Binding a bacterial polyketide cyclase/dehydrase and lipid transport protein

The binder covers a strand near the start of the target chain, the neighboring helical surface and the chain's tail. The target, possibly one domain of a larger protein, belongs to the bacterial polyketide cyclase/dehydrase and lipid transport family. All structures and binding effects here are a prediction model's estimates, and none is measured.

Target: MTDIVTVTENGRYRLHLERRLHHNCDEVWRVLRRLHPECVGTGMACRARPPNLLEYACGEIVLRWDITSDGHSRSVLRFSHCCPSRQDGIEEMGWWLTELDVLGELLDGVNVTDFRRRAEDMIDRCRRAFE

Starting 66-residue minibinder: MSLEDKVEEKVERLKEQIRSALKNFNEPLDVDIERVDENTVIVTVSVPFTSEDGLTFRFRYEVKVR

The predicted pose of the binder on its target:
């Protein structure tokens, strides 16, 4: 169990999502950059250190991916994100859980369709979990 | 009110918030108290949670006490 949702005293939600992958850091980095090609270096506050760190800021929101080696052909991907409210936190949780599922599928060579519908379904699952 | 009294109050308040925010979880709640400097303590109350349709995560409330 490595996924954590934190609520701070000002009502902000922080997400920490983690996946242990059977792919090395370079493989994970390549797929991560396929998913997020334009978030880096397009005039936004962005930092990339291939194959281990991708971080960008959109306004006051920071999104960060950390990829570390976990032995031969294995890695740990960590995603963190700070959301301003409960509603945003629930919706972002559903969205990023789907993003991580899709990242894993792409690493395994699976064609991915219907991303938006899957994300909306996961958001609904997250809403029900917090009711 | 002393810092220790403030911390105790916050621990109980966070326990109540978790109990009201989540359904169908098992107790006990995990409490962590970390002093970060002379005047500041971070209080965390958390629990592992599994939803009815199988989502799993650790849910935490965190507050800074001065």
């Amino acid at each position: 169990m490595t996924d954590i949702v934190t609520v701070t005293e000002n009502g902000r939600y922080r997400l920490h999502l983690e996946r242990r992958l059977h792919h090395n850091c370079d493989e994970v980095w390549r797929v991560l950059r396929r998913l997020h090609p334009e978030c880096v270096g397009t005039g936004m506050a962005c930092r990339a250190r291939p194959p281990n760190l991708l971080e960008y800021a959109c306004g006051e929101i920071v999104l960060r991916w950390d990829i570390t080696s976990d032995g031969h052909s294995r890695s740990v991907l960590r995603f963190s994100h700070c959301c301003p409210s409960r509603q945003d936190g629930i919706e972002e949780m559903g969205w990023w859980l789907t993003e991580l599922d899709v990242l894993g599928e792409l690493l395994d060579g699976v064609n991915v369709t219907d991303f938006r519908r899957r994300a909306e379904d996961m958001i609904d699952r997250c809403r029900r979990a917090f009711e | 009110m002393s810092l220790e009294d403030k911390v105790e109050e916050k621990v109980e308040r966070l326990k109540e918030q978790i109990r009201s925010a989540l359904k169908n979880f098992n107790e006990p709640l995990d409490v962590d108290i970390e002093r970060v400097d002379e005047n500041t303590v971070i209080v965390t109350v958390s629990v592992p949670f599994t939803s009815e349709d199988g989502l799993t995560f650790r849910f935490r409330y965190e507050v800074k006490v001065r």

The binder's third strand pairs with target residues Asp3 through Glu9. Each candidate makes one swap in the parent, the best design so far.

Q: Binder Leu55, in the third strand, rests against the target's helical Arg125 and Cys126. Does L55G leave predicted binding better or worse than the parent's?

A: Much worse. The model cannot place this candidate reliably. Glycine removes the nonpolar side chain and loosens the backbone, and either could be costly.

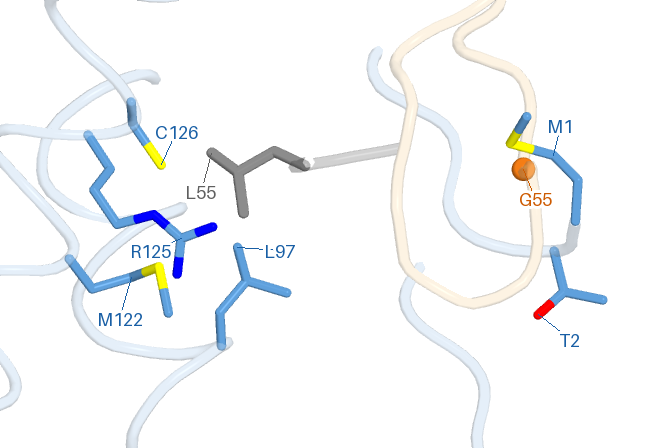
L55G overlaid on the parent's pose near target Arg125 and Cys126, with the old side chain gray, the new one orange and target residues blue. Each close-up shows one of several predicted models, with close polar atoms joined by dashes; some don't hold up in repeat predictions, and the text doesn't count them.

Q: Binder loop residue Lys23 touches target Glu131 and hydrogen-bonds to its backbone. Which way does predicted affinity move with K23R?

A: Hardly at all, so the parent stays. Arginine makes no lasting contact, while binder Lys64 gains a backbone hydrogen bond to target Glu9. The lysine's contacts seem dispensable.

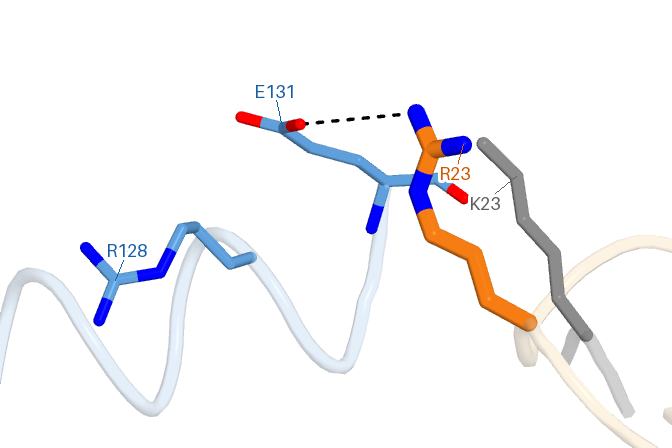
K23R with target Arg128 and Glu131.

Q: Binder Phe57, in the third strand, sits among target Asp3, Val5, Met93 and Phe130. What's the computed verdict on F57W?

A: Unfavorable, with far weaker binding. Tryptophan trades Val5 for target Ala129, and binder Leu55 reaches target Met122. The larger ring probably fits this mostly nonpolar site poorly.

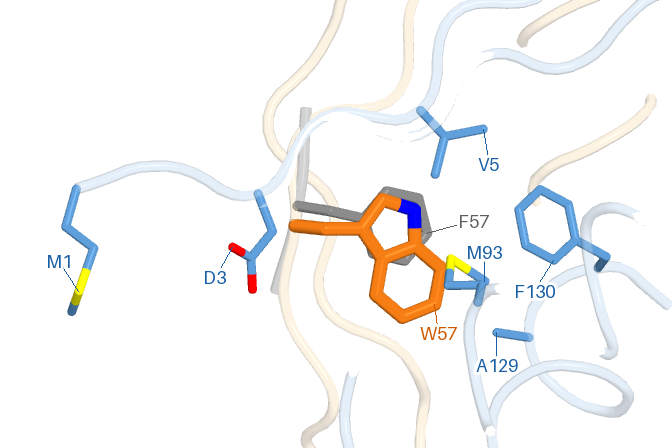
F57W with target Asp3, Val5, Met93, Ala129 and Phe130.

Q: Binder Gly54 begins the third strand and only grazes target Arg125. What's the predicted outcome of G54E?

A: A large reduction, with no dependable pose. Glutamate might seem a natural partner for arginine, but the turn here may need a backbone shape that glycine adopts most easily.

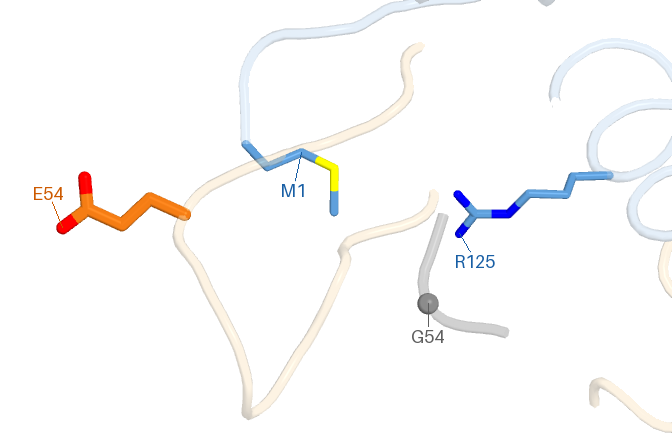
G54E overlaid on the parent's pose near target Met1 and Arg125.

Q: Binder Phe49, in the second strand, lies against target Ala129. Is modelled binding better or worse with F49L?

A: Far worse, and the binder's placement becomes uncertain. Leucine is also nonpolar, so the broad aromatic ring probably matters, whether for covering Ala129 or supporting the binder's own sheet.

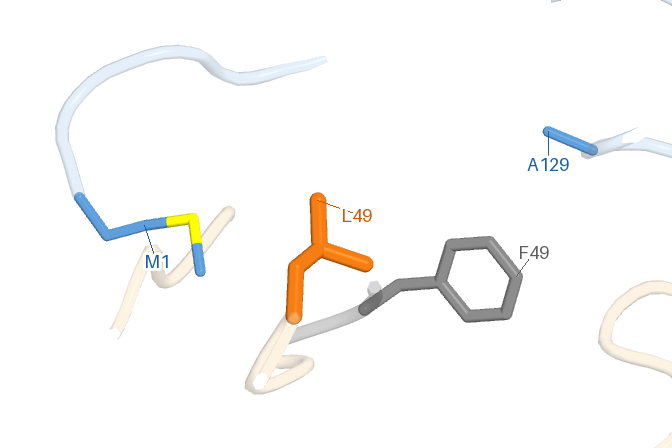
F49L overlaid on the parent's pose near target Met1 and Ala129.

Q: Binder Lys64, late in the third strand, brushes target Glu9. Where does K64R take predicted affinity?

A: It stays about level, and the swap is dropped. Arg64 makes a backbone hydrogen bond to Glu9, but lysine makes one too in the K23R candidate, so arginine seems to add little.

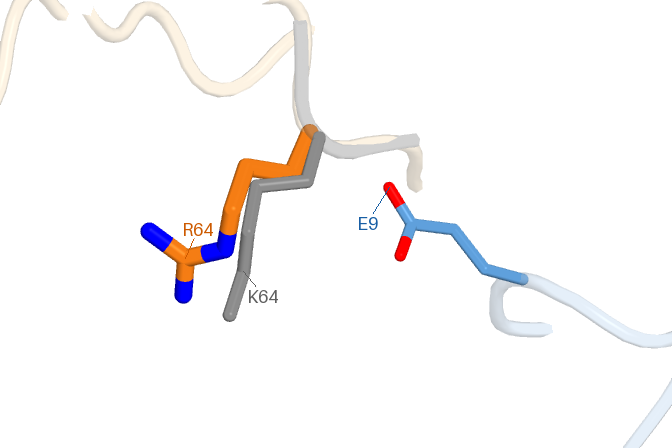
K64R with target Glu9.

Q: Binder Val63, in the same strand, leans on target Glu9. What's the model's verdict on V63A?

A: Favorable, with stronger binding, and this candidate becomes the parent. Alanine still touches Glu9, and Lys10 in the binder's helix gains a salt bridge to it. The smaller side chain may leave room for those charges to meet.

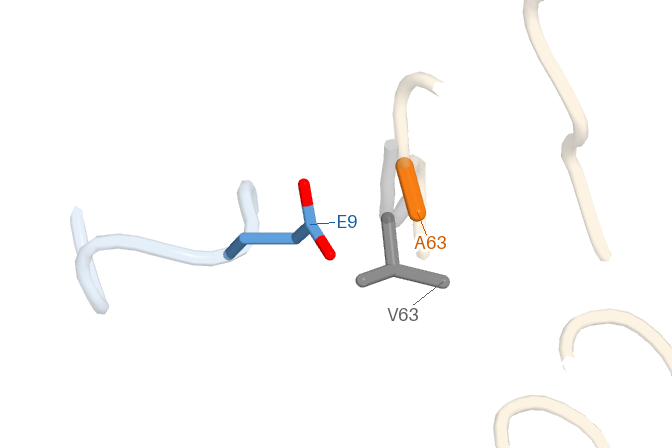
V63A with target Glu9.

Q: Back at binder Phe49, which covers target Ala129, what's the expected binding outcome of F49E?

A: A steep reduction. Glutamate touches and hydrogen-bonds to target Thr2 instead. Binder Phe57 picks up Ala129, but Ser51 loses it, and binder Asp53 no longer nestles against target Arg125. As with leucine, losing the ring is the likely cost.

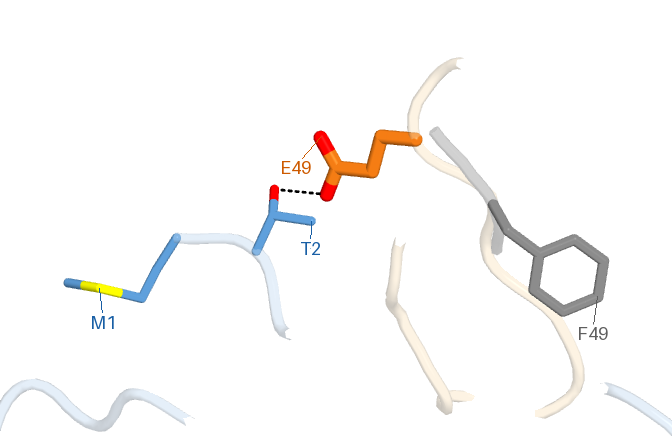
F49E near target Met1 and Thr2, with the parent overlaid on the new pose.

Q: Binder loop residue Asp53 forms salt bridges with target Arg125 and Arg128, and also makes a backbone hydrogen bond to Arg125. Does D53P make predicted binding better or worse?

A: Much worse, with no trustworthy pose. Proline restricts the loop and removes the negative charge that presumably holds the arginines.

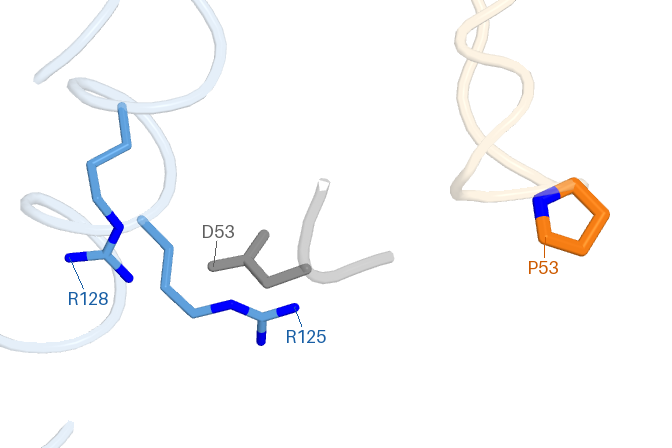
D53P overlaid on the parent's pose near target Arg125 and Arg128.

Q: In the Ala63 parent, binder Leu55 still contacts target Arg125 and Cys126. Which way does computed affinity move with L55G now?

A: Sharply downward. Glycine keeps no stable contact. Binder Ser51 loses target Ala129, while binder Asp53 loses its backbone hydrogen bond to Arg125 and its salt bridge to Arg128. Leucine appears to hold this whole stretch against the helix.

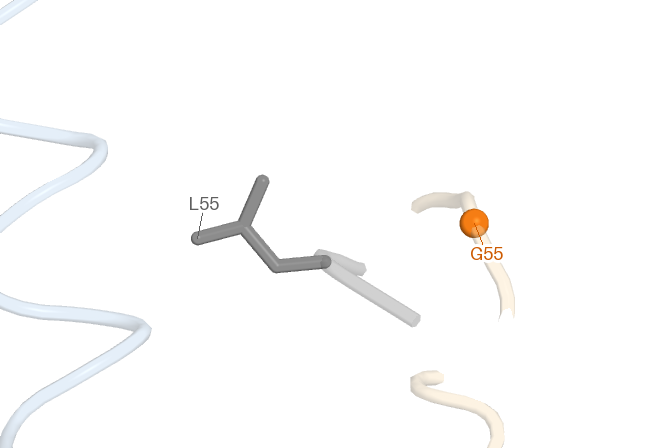
L55G with the parent overlaid on the new pose and no target residue close enough to draw.

Q: With binder Asp53 paired to target Arg125 and Arg128, what's the predicted verdict on D53V?

A: Strongly unfavorable, and the model settles on no convincing placement. Both valine and proline lack aspartate's charge, which points to the lost salt bridges, though loop shape could also contribute.

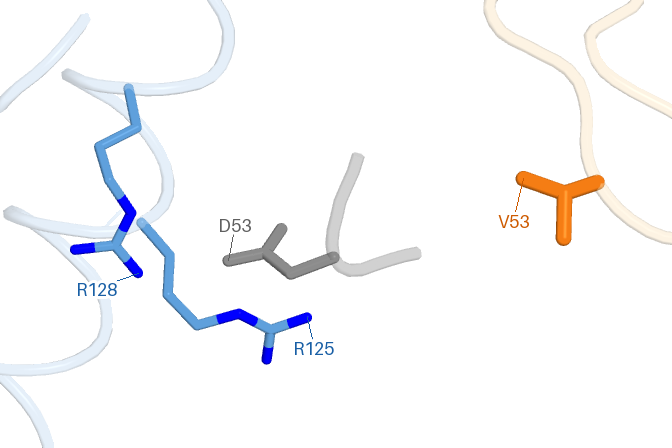
D53V overlaid on the parent's pose near target Arg125 and Arg128.

Q: Binder Pro48, in the second strand, has no consistent contact with the target. What's the modelled binding outcome of P48D?

A: An improvement, and the new parent carries both V63A and P48D. Aspartate touches target Met1. Binder Ala21 and Lys23 gain backbone-to-backbone hydrogen bonds with target Glu131 and Ala129, respectively, and binder Leu22 settles against target Phe130. Binder Glu62 loses its contact with target Thr6. Removing proline may relax the strand and let the binder sit closer to the target's tail.

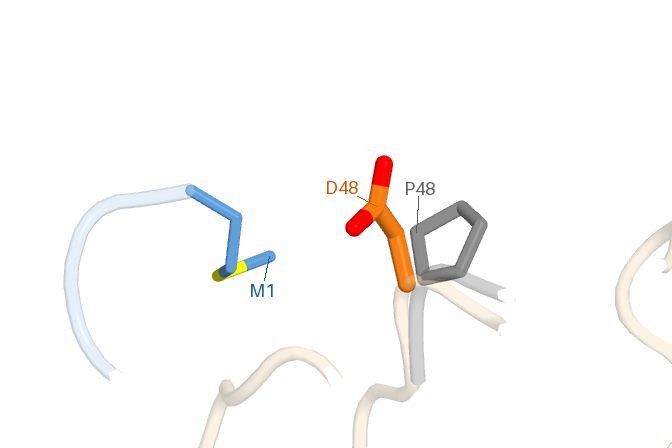
P48D with target Met1.

Q: Binder Phe57 now touches target Asp3, Met93, Ala129 and Phe130. Is predicted binding better or worse with F57Y?

A: Far worse, and the pose is unreliable. Tyrosine adds only a hydroxyl, but like tryptophan it brings extra bulk and a polar group to a site that seems to suit phenylalanine closely.

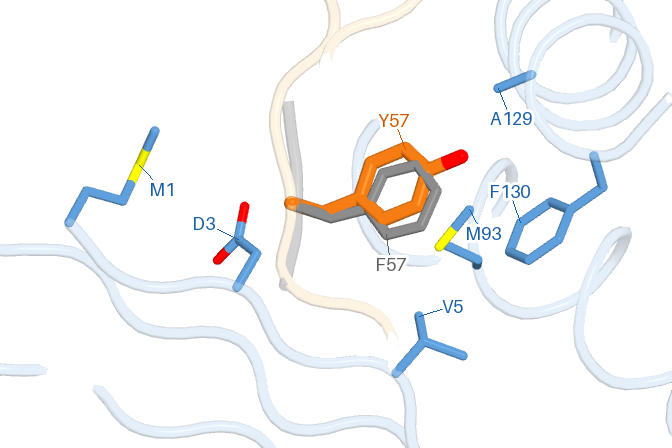
F57Y with target Asp3, Met93, Ala129 and Phe130.

Q: Binder Ala21, in the helix, bonds backbone to backbone with target Glu131. How does expected affinity move with A21S?

A: It barely moves, so the parent stands. Serine keeps the same hydrogen bond, which needs no particular side chain.

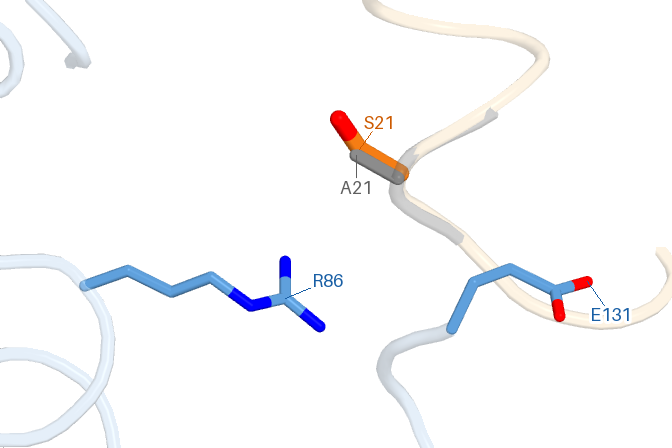
A21S with target Arg86 and Glu131.

Q: Binder loop residue Leu22 rests on target Phe130. What's the computed verdict on L22F?

A: Unfavorable, with much weaker binding. The ring still touches Phe130, and binder Glu62 regains target Thr6. However, binder Ala21 and Lys23 lose their backbone bonds to the tail region, and binder Phe57 loses target Ala129. The extra bulk probably pushes the loop away.

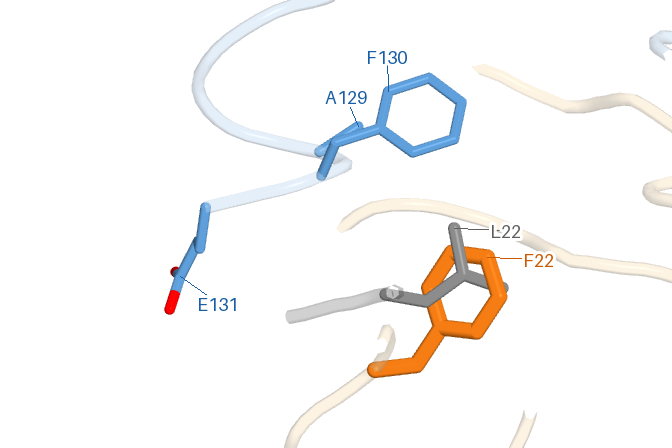
L22F with target Ala129, Phe130 and Glu131.

Q: Binder Arg58, in the third strand, touches target Met1 and Ile4 and pairs its backbone with Asp3 and Val5. What's the predicted outcome of R58H?

A: No meaningful shift, and the swap is not kept. Histidine loses Met1 but retains Ile4 and the backbone pairing, which likely matters more here.

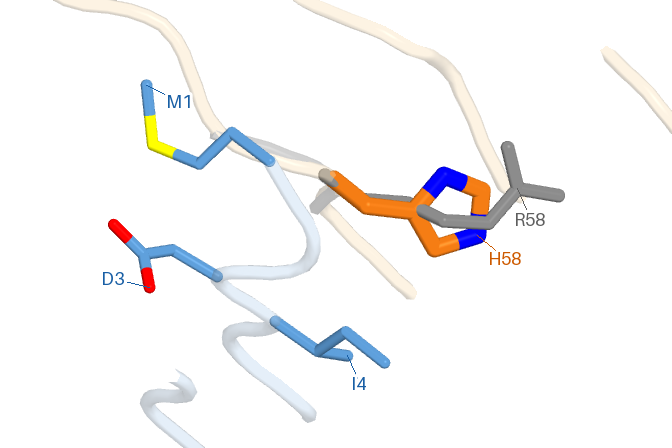
R58H with target Met1, Asp3 and Ile4.

The best design carries P48D and V63A. It has a confidently modelled interface and is predicted to bind far better than the starting design.

Final sequence: MSLEDKVEEKVERLKEQIRSALKNFNEPLDVDIERVDENTVIVTVSVDFTSEDGLTFRFRYEAKVR

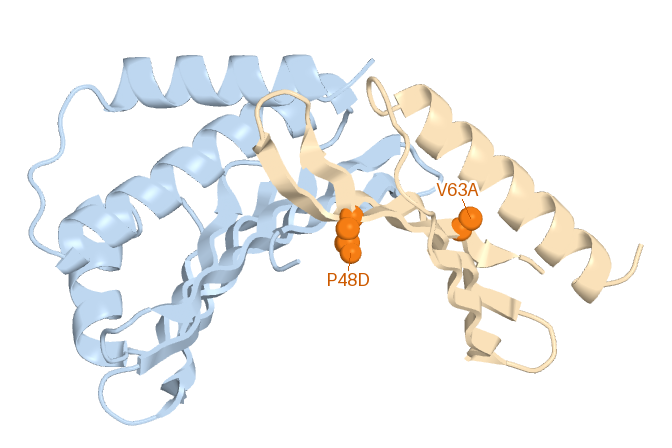
The final complex, with the target pale blue, the binder pale orange and the changed side chains as orange spheres.

The predictions favor a binder that pairs residues 58 through 64 with the target's early strand and lays the backbone of residues 21 and 23 along its tail. Phenylalanine suits binder position 49, over target Ala129, and position 57, beside target Met93 and Phe130. Leucine suits position 55 against the target helix and position 22 against Phe130. Asp53 supplies negative charge for target Arg125 and Arg128, with glycine following at 54. Small alanine is preferred to valine at 63, and aspartate to proline at 48.

Binder positions 21, 23, 58 and 64 tolerate the swaps tried, without predicted gain. The changes to avoid are enlarging 22, 54 or 57, removing the ring at 49, stripping the side chain from 55 and neutralizing 53.